# A nanobody against a BrnT family toxin

A histidine, able both to hydrogen-bond and to offer a flat ring for packing, sits on a strand in the binding site of this BrnT family toxin from Coriobacteriales. The binder is a nanobody, numbered sequentially along its chain rather than by an antibody scheme. All structures and outcomes here are computed predictions, with no measured affinity behind them.

Target: MKEDYEFEWDSEKAKTNSHKHGISFPEAETIWDDPQALEVHLVSDPEDRWAIIGRTAKDCYLTAIFTWRDSRIRIISARKSTKKEIDSYEKYQ

Starting nanobody: QVQLVESGGGLVQAGGSLKVSCAASGRTVDDLDMAWFRQAPGKEREFVSGIYFFGLTDYADSVKGRFTISRDNTKNTVSLQMDSLKPEDTAVYYCAAREPERVGGGVPVPFDYWGQGTQVTVSS

Computed backbone of the complex, before any changes:
Amino acid sequence: MKEDYEFEWDSEKAKTNSHKHGISFPEAETIWDDPQALEVHLVSDPEDRWAIIGRTAKDCYLTAIFTWRDSRIRIISARKSTKKEIDSYEKYQ
Amino acid sequence: QVQLVESGGGLVQAGGSLKVSCAASGRTVDDLDMAWFRQAPGKEREFVSGIYFFGLTDYADSVKGRFTISRDNTKNTVSLQMDSLKPEDTAVYYCAAREPERVGGGVPVPFDYWGQGTQVTVSS
Repeated sequence: MKEDYEFEWDSEKAKTNSHKHGISFPEAETIWDDPQALEVHLVSDPEDRWAIIGRTAKDCYLTAIFTWRDSRIRIISARKSTKKEIDSYEKYQ
Repeated sequence: QVQLVESGGGLVQAGGSLKVSCAASGRTVDDLDMAWFRQAPGKEREFVSGIYFFGLTDYADSVKGRFTISRDNTKNTVSLQMDSLKPEDTAVYYCAAREPERVGGGVPVPFDYWGQGTQVTVSS
């Protein structure tokens, strides 16, 4: 079932991410619309983070790192998924 | 059902290097989230490094650039290469594992399997 998520991010991180990876954070939001997206917990110090591997509306596989701020998703980074990540996405269906 | 056994700990001089390894049985390390934690006397256990089933690696800020986690599927081990060691790195190092889980809504997943630990002591 699709959720209506609200997103946020640091504007400087979004610019750096776009320059480095060619991925805008607004486009990365669309992977949360993928009902088959693979969302997993990461162990991080000092705060917990999550990874999501999913397909965008343009049928591109992205991996995003994010954390929660109350009920909002804070995108930390987003990039094209690696082969291993895509294989994992397909395996855990 | 998953057993983890650490090895490779010891005494090393500051600035030196040491490699600790974790042998897993019952499951293939490539199918688990694997991590190293450490605990110094009188302190809480802390995350050091992780390697996740989907290939991502991660490091605590205090060890980033000095420690390297790796996985060997042939030996079914996860190793932590520790370089530029400092006395502050002195601790018991624990290998931990968990089943990968699909999660939603920001639910943290604990580690379920733990080794007995291996002592690393860095002398000044």

Each design edits the baseline, the best nanobody so far, and is compared with it. Edited positions always belong to the binder.

## CDR2 and CDR3 along the central strand

The first design combines F54L and F111W. Phe54 in CDR2 lies against target Val40, Leu42, Ala51, Ile53 and Glu85, and Phe111 in CDR3 against target Val43. Predicted affinity decreases sharply. Trp111 keeps its partner, but Leu54 retains only Val40, suggesting that leucine fits this largely hydrophobic patch poorly.

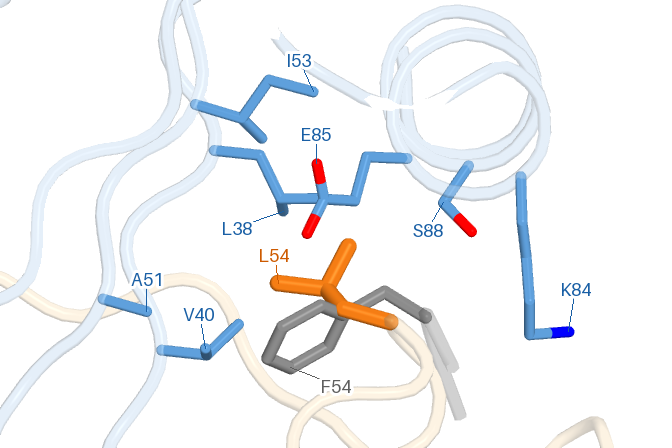
F54L beside target Val40, Ala51 and Ile53, with the old side chain gray, the new one orange and target residues blue. Dashes in these pictures mark polar contacts in a single prediction; some don't hold up in repeat predictions, and the text doesn't count them.

Y52R and G104F come next. Tyr52 covers target Leu42 and hydrogen-bonds to the Val43 backbone, while Gly104 grazes target Glu39. The design is inferior by the score. Arg52 bonds to the His41 and Leu42 backbone, Phe104 finds no stable partner, and binder Phe53 loses Leu38 and Val40. The new bonds may not repay that lost packing.

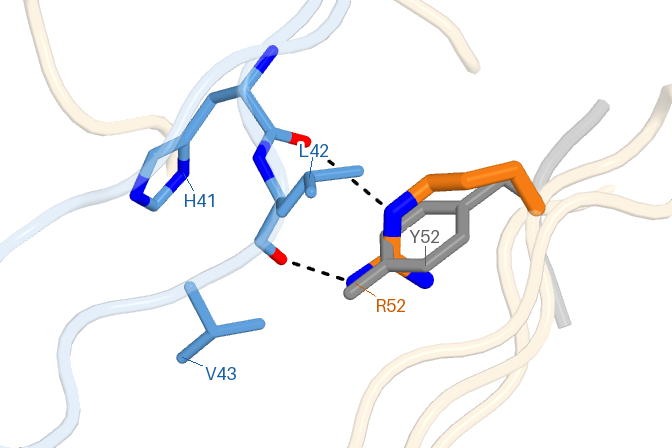
Y52R with target His41, Leu42 and Val43.

F53R, V103T and G106K alter both loops. Phe53 rests on target Leu38, Val40, Ser88 and Tyr92; Val103 touches Val40 and pairs backbones with Glu39; Gly106 skims Trp50 and Trp68. By the model, binding is less likely. Lys106 reaches Trp68 and the Asp70 backbone, but Arg53 holds only the Glu39 backbone and Thr103 disengages. Polar side chains probably suit this greasy surface poorly.

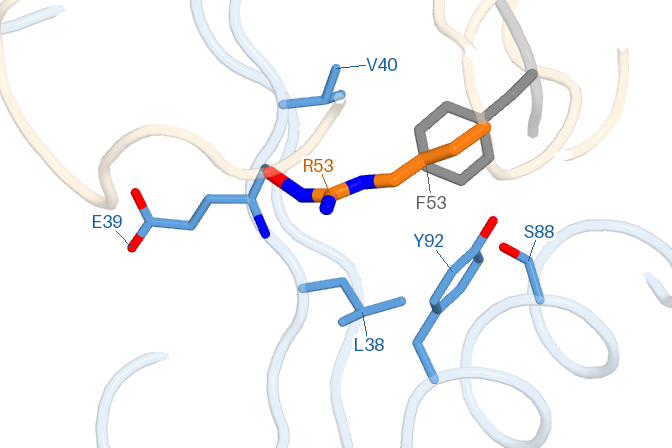
F53R with target Leu38, Glu39, Val40 and Tyr92.

F54Y adds a hydroxyl to the ring in the hydrophobic patch, and V107Y enlarges a residue that brushes target His41 and Trp50. The result is far inferior by the score. Tyr107 remains peripheral, while Tyr54 shifts onto Leu38, Val40, Ser88 and Tyr92, and binder Phe53 loses Leu38. The hydroxyl may be hard to bury, driving the ring into its neighbor's place.

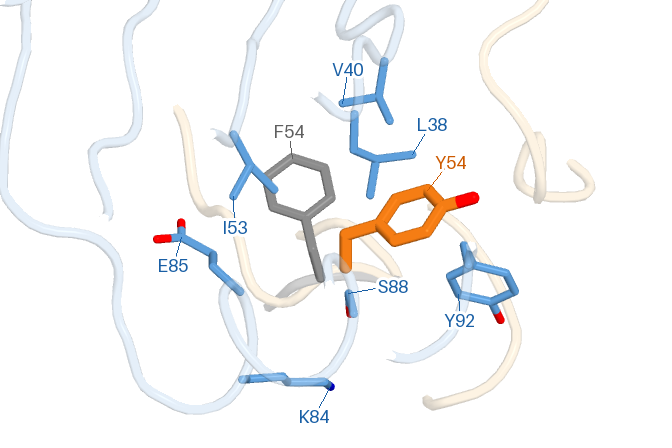
F54Y with target Leu38, Val40, Ile53 and Tyr92.

F53T alone removes the ring spanning target Leu38, Val40, Ser88 and Tyr92. Predicted affinity decreases. Thr53 only grazes Lys84 and Ser88, so this isolated edit suggests that the position needs a large nonpolar surface.

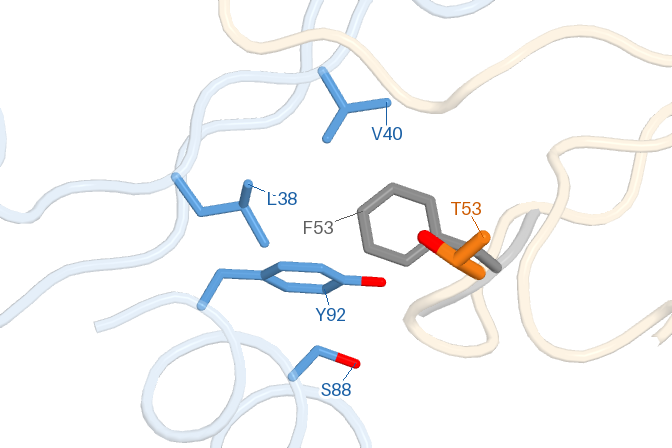
F53T with target Leu38, Val40, Ser88 and Tyr92.

## The flanks of the strand

L56Y, R98Y and R102K are tried together. Leu56 touches target Leu42, Arg98 bonds to the side chain and backbone of His41, and Arg102 bonds to the Ala37 backbone while lying on Leu38. This nanobody is less likely to bind, by the model. Tyr56 adds Ile65, but Tyr98 keeps only the backbone bond, Lys102 loses its hold, and binder Val109 loses its bond to His41. The thinner hydrogen-bond network is a plausible cause.

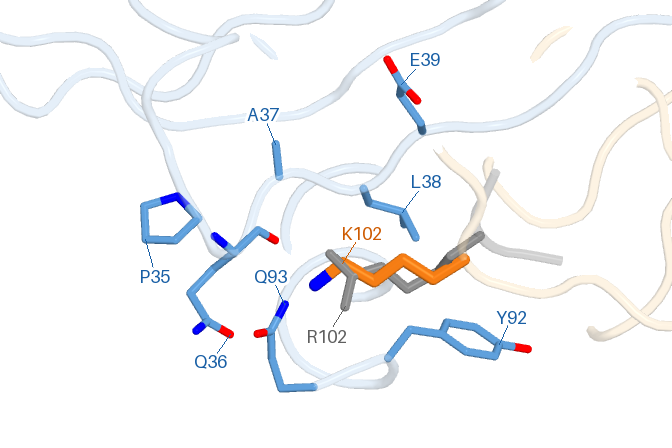
R102K with target Ala37, Leu38, Tyr92 and Gln93.

G55W and R102W replace a glycine near target Lys84 and the arginine holding Ala37 and Leu38. The score rates the pair inferior. Trp55 meets Lys84 and Trp102 covers Leu38 and Tyr92, but the Ala37 bond disappears, as do binder Asp30's salt bridge to Lys84 and Phe53's contact with Leu38. The bulky rings seem to displace useful interactions.

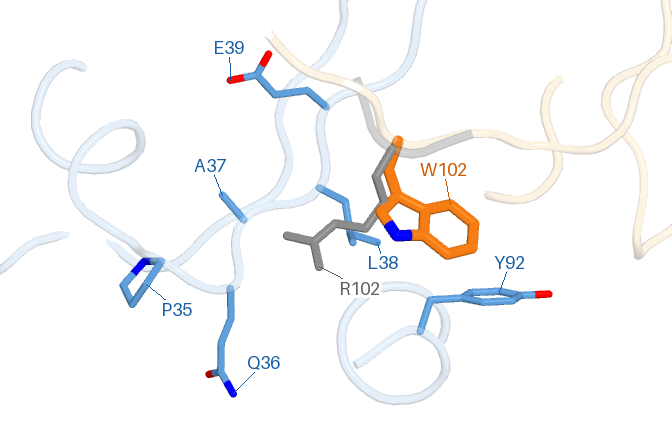
R102W with target Ala37, Leu38 and Tyr92.

P108R changes a CDR3 proline lying against target His41 and Asp48. Predicted affinity increases, and this design becomes the baseline. Arg108 keeps both contacts and adds a salt bridge to Asp48, while binder Val107 gains a backbone bond to Trp50. Charge complementarity probably helps, although binder Asp31 loses its salt bridge to Lys91.

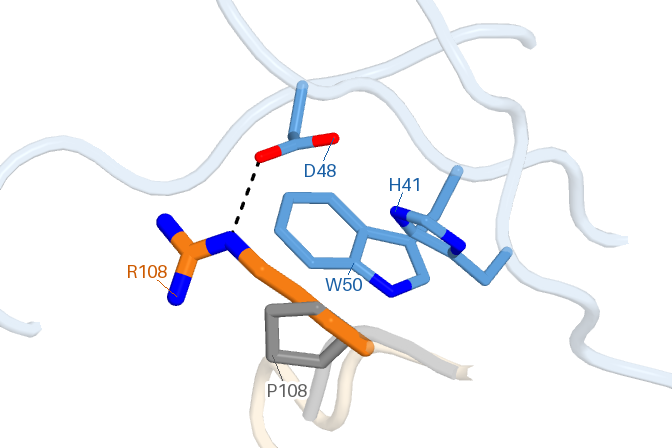
P108R with target His41, Asp48 and Trp50.

## The hydrophobic face and its rim

D30E, F53Y and F111K change the CDR1 partner of target Lys84, the ring on Leu38, Val40 and Tyr92, and the ring on Val43. Binding becomes far less likely, by the model. No reliable bound arrangement emerges, so contacts cannot explain the result.

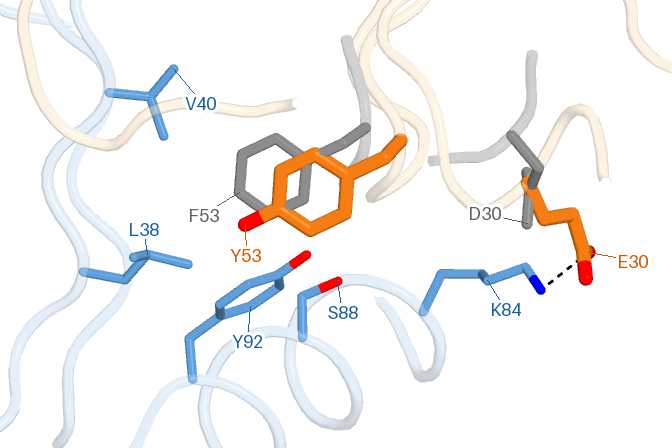
F53Y and D30E with target Leu38, Val40, Lys84 and Tyr92.

In F54I with E101S, Phe54 starts on target Val40, Leu42, Ala51 and Ile53, and Glu101 at the fringe of Glu39 and Val40. Predicted affinity is essentially unchanged, so the baseline stays. Ser101 remains marginal, and Ile54 contacts Val40, Ile53 and Ser88. Isoleucine's branching may fit where leucine's does not, though the accompanying edits differ.

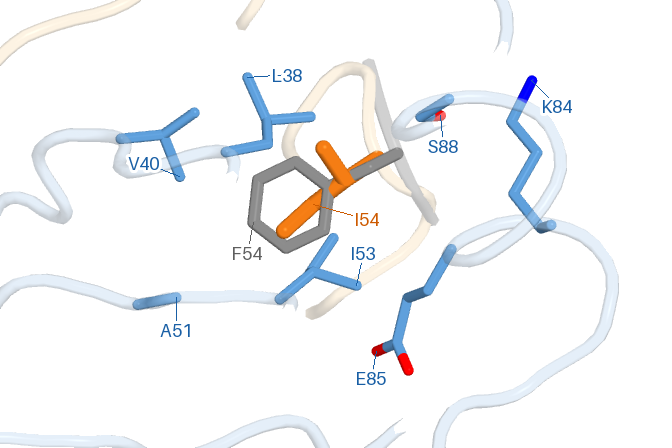
F54I with target Val40, Ala51, Ile53 and Ser88.

F54I returns in the same patch with E99P, at a position without a lasting target contact, and F111W, at the ring on target Val43. The design is superior by the score, and all three edits enter the baseline. Ile54 sits as in the preceding design, and neither Pro99 nor Trp111 steadily touches the target. Binder Asp31 and Pro100, however, now engage Tyr92. Proline may help shape CDR3, but no edit is isolated.

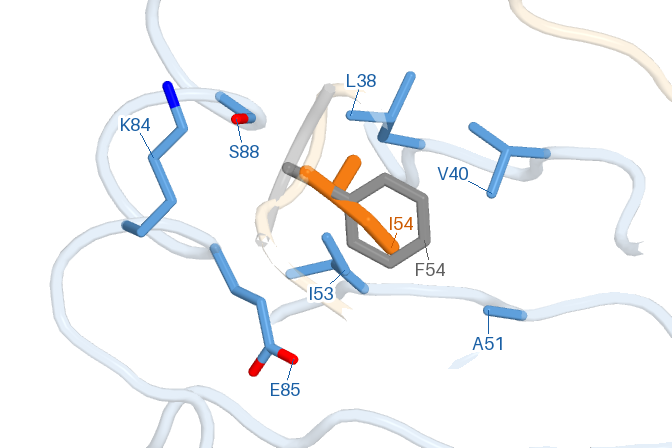
F54I with target Leu38, Val40, Ile53 and Ser88.

## CDR3 hydrogen bonds and the Leu42 surface

Y52L, R98N and R102K replace the ring on target Leu42, the arginine bonded to His41, and the arginine now holding the Gln36 and Ala37 backbone. Predicted affinity decreases steeply. Leu52 touches Val40 and Leu42, and Lys102 engages Leu38 and Tyr92, but Asn98 loses contact and binder Val103 unpairs from Glu39. CDR3's grip on the strand appears to loosen.

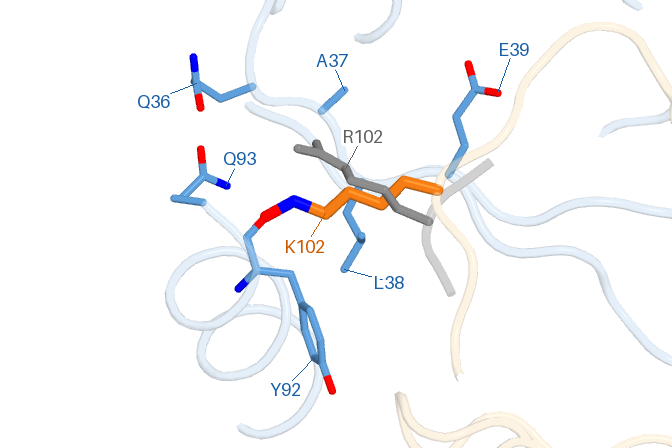
R102K with target Gln36, Ala37, Leu38 and Tyr92.

E101W, G104P and G105V alter residues that all skim target Glu39, with Glu101 also near Val40 and Gly105 near Trp68. The model finds this design much less likely to bind. Trp101 and Pro104 stay marginal, while Val105 bonds to Glu39 and contacts Phe66 and Trp68, and binder Val103 loses its packing against Glu39. The contacts explain little; the loop may need its glycine flexibility.

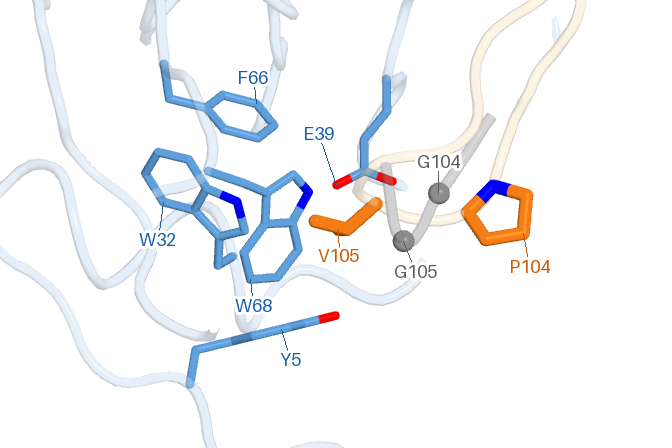
G105V and G104P with target Glu39, Phe66 and Trp68.

Y52F and G104A modestly change the ring on target Leu42 and a glycine beside Glu39. By the score, the design is level with the baseline, which stays. Both positions keep their contacts, suggesting that the hydroxyl is dispensable and a methyl at 104 is tolerated.

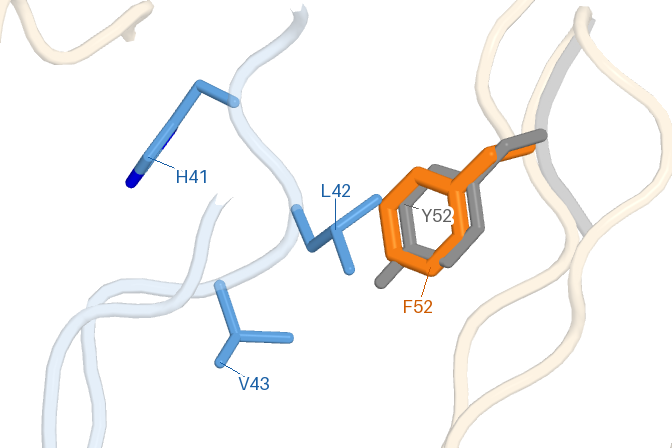
Y52F with target His41, Leu42 and Val43.

I54F and R108P restore starting residues, alongside D58N. Ile54 touches target Val40, Ile53 and Ser88, Arg108 holds His41 and Asp48, and Asp58 only brushes Arg49. Predicted affinity decreases. Phe54 regains its broad contacts and Asn58 grazes Leu42 and Val43, but Pro108 loses Asp48. This fits the earlier evidence for the salt bridge.

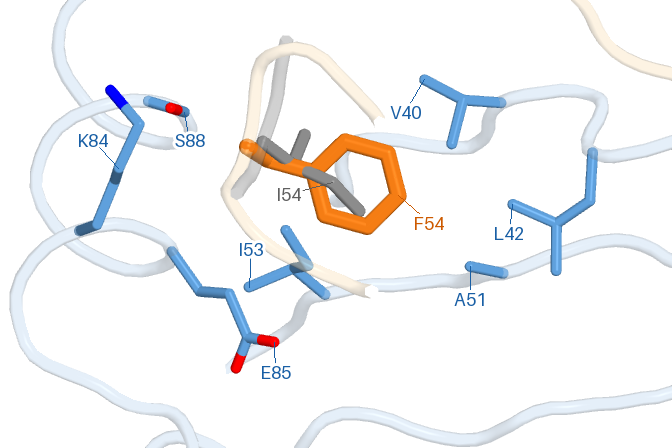
I54F with target Val40, Leu42, Ala51 and Ile53.

Y52L, L56Y and G106Q follow. Tyr52 covers target Leu42, Leu56 lies loosely near Ala51, Ile65, Arg79 and Glu85, and Gly106 near Glu39, Trp50 and Trp68. The combination is inferior by the score. Leu52 keeps Leu42, Tyr56 meets Leu42 and Ile65, and Gln106 reaches both tryptophans and the Asp70 backbone. These added contacts leave the decline unexplained.

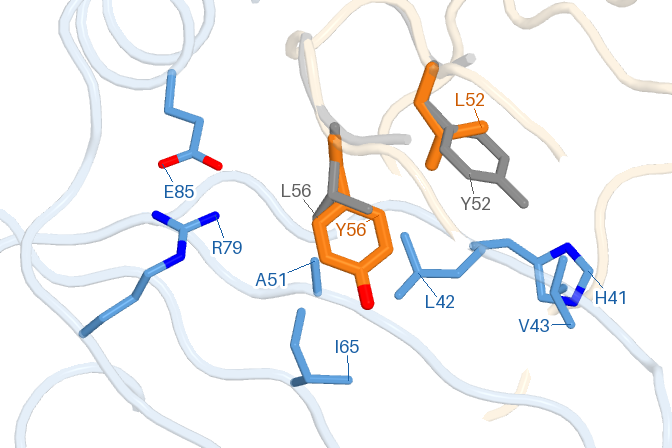
L56Y and Y52L with target Leu42, Ala51 and Ile65.

D58L and V107Y replace the CDR2 aspartate brushing target Arg49 and the valine whose backbone bonds to Trp50. By the model, binding is more likely, and both edits are kept. Tyr107 preserves the bond, Leu58 covers Leu42 and Val43, and binder Leu56 settles against Leu42 and Ile65. Trading a little-used charge for hydrophobic packing is the likely benefit, although the edits are not separated.

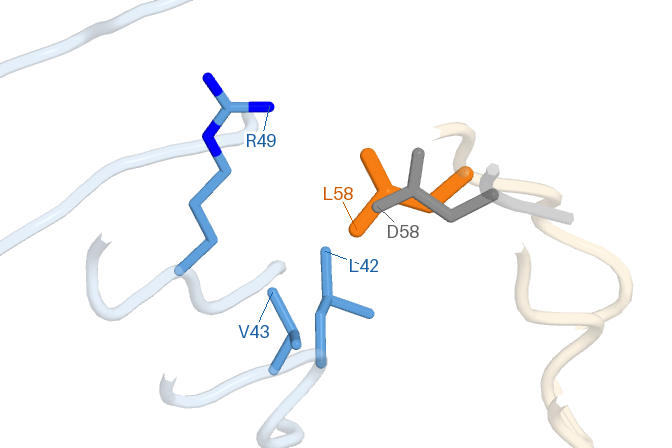
D58L with target Leu42, Val43 and Arg49.

## What the target asks of a binder

The best design carries F54I, D58L, E99P, V107Y, P108R and F111W. It is far superior to the starting nanobody by the score, and its interface is predicted with confidence.

Final nanobody: QVQLVESGGGLVQAGGSLKVSCAASGRTVDDLDMAWFRQAPGKEREFVSGIYFIGLTLYADSVKGRFTISRDNTKNTVSLQMDSLKPEDTAVYYCAARPPERVGGGYRVPWDYWGQGTQVTVSS

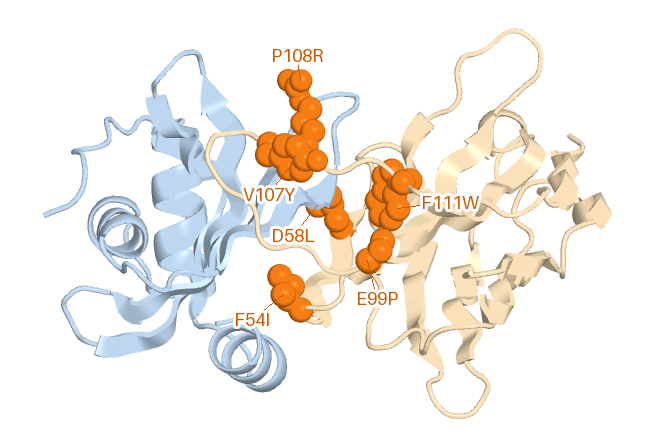
The final complex, with the target pale blue, the binder pale orange and side chains that differ from the start as orange spheres.

The predictions favor a nonpolar CDR2 over target Val40, Leu42, Val43, Ile53 and Tyr92: an aromatic ring at binder position 52, phenylalanine at 53, isoleucine or phenylalanine at 54, and leucines at 56 and 58. In CDR3 they favor Arg98 bonded to target His41, Arg102 bonded to the backbone around target Ala37, and Arg108 paired with target Asp48, the one gain traced to a single edit. Backbone bonds from binder Val103, Tyr107 and Val109 hold target Glu39, Trp50 and His41, while binder Asp30 and Asp31 engage target Lys84 and Tyr92.

The predictions disfavor a small polar residue at binder position 53. With less certainty, because the edits come in groups, they also disfavor charge there, leucine or tyrosine at 54, replacing Arg98 or Arg102, and bulky residues in place of glycines 104 to 106, even when these add contacts.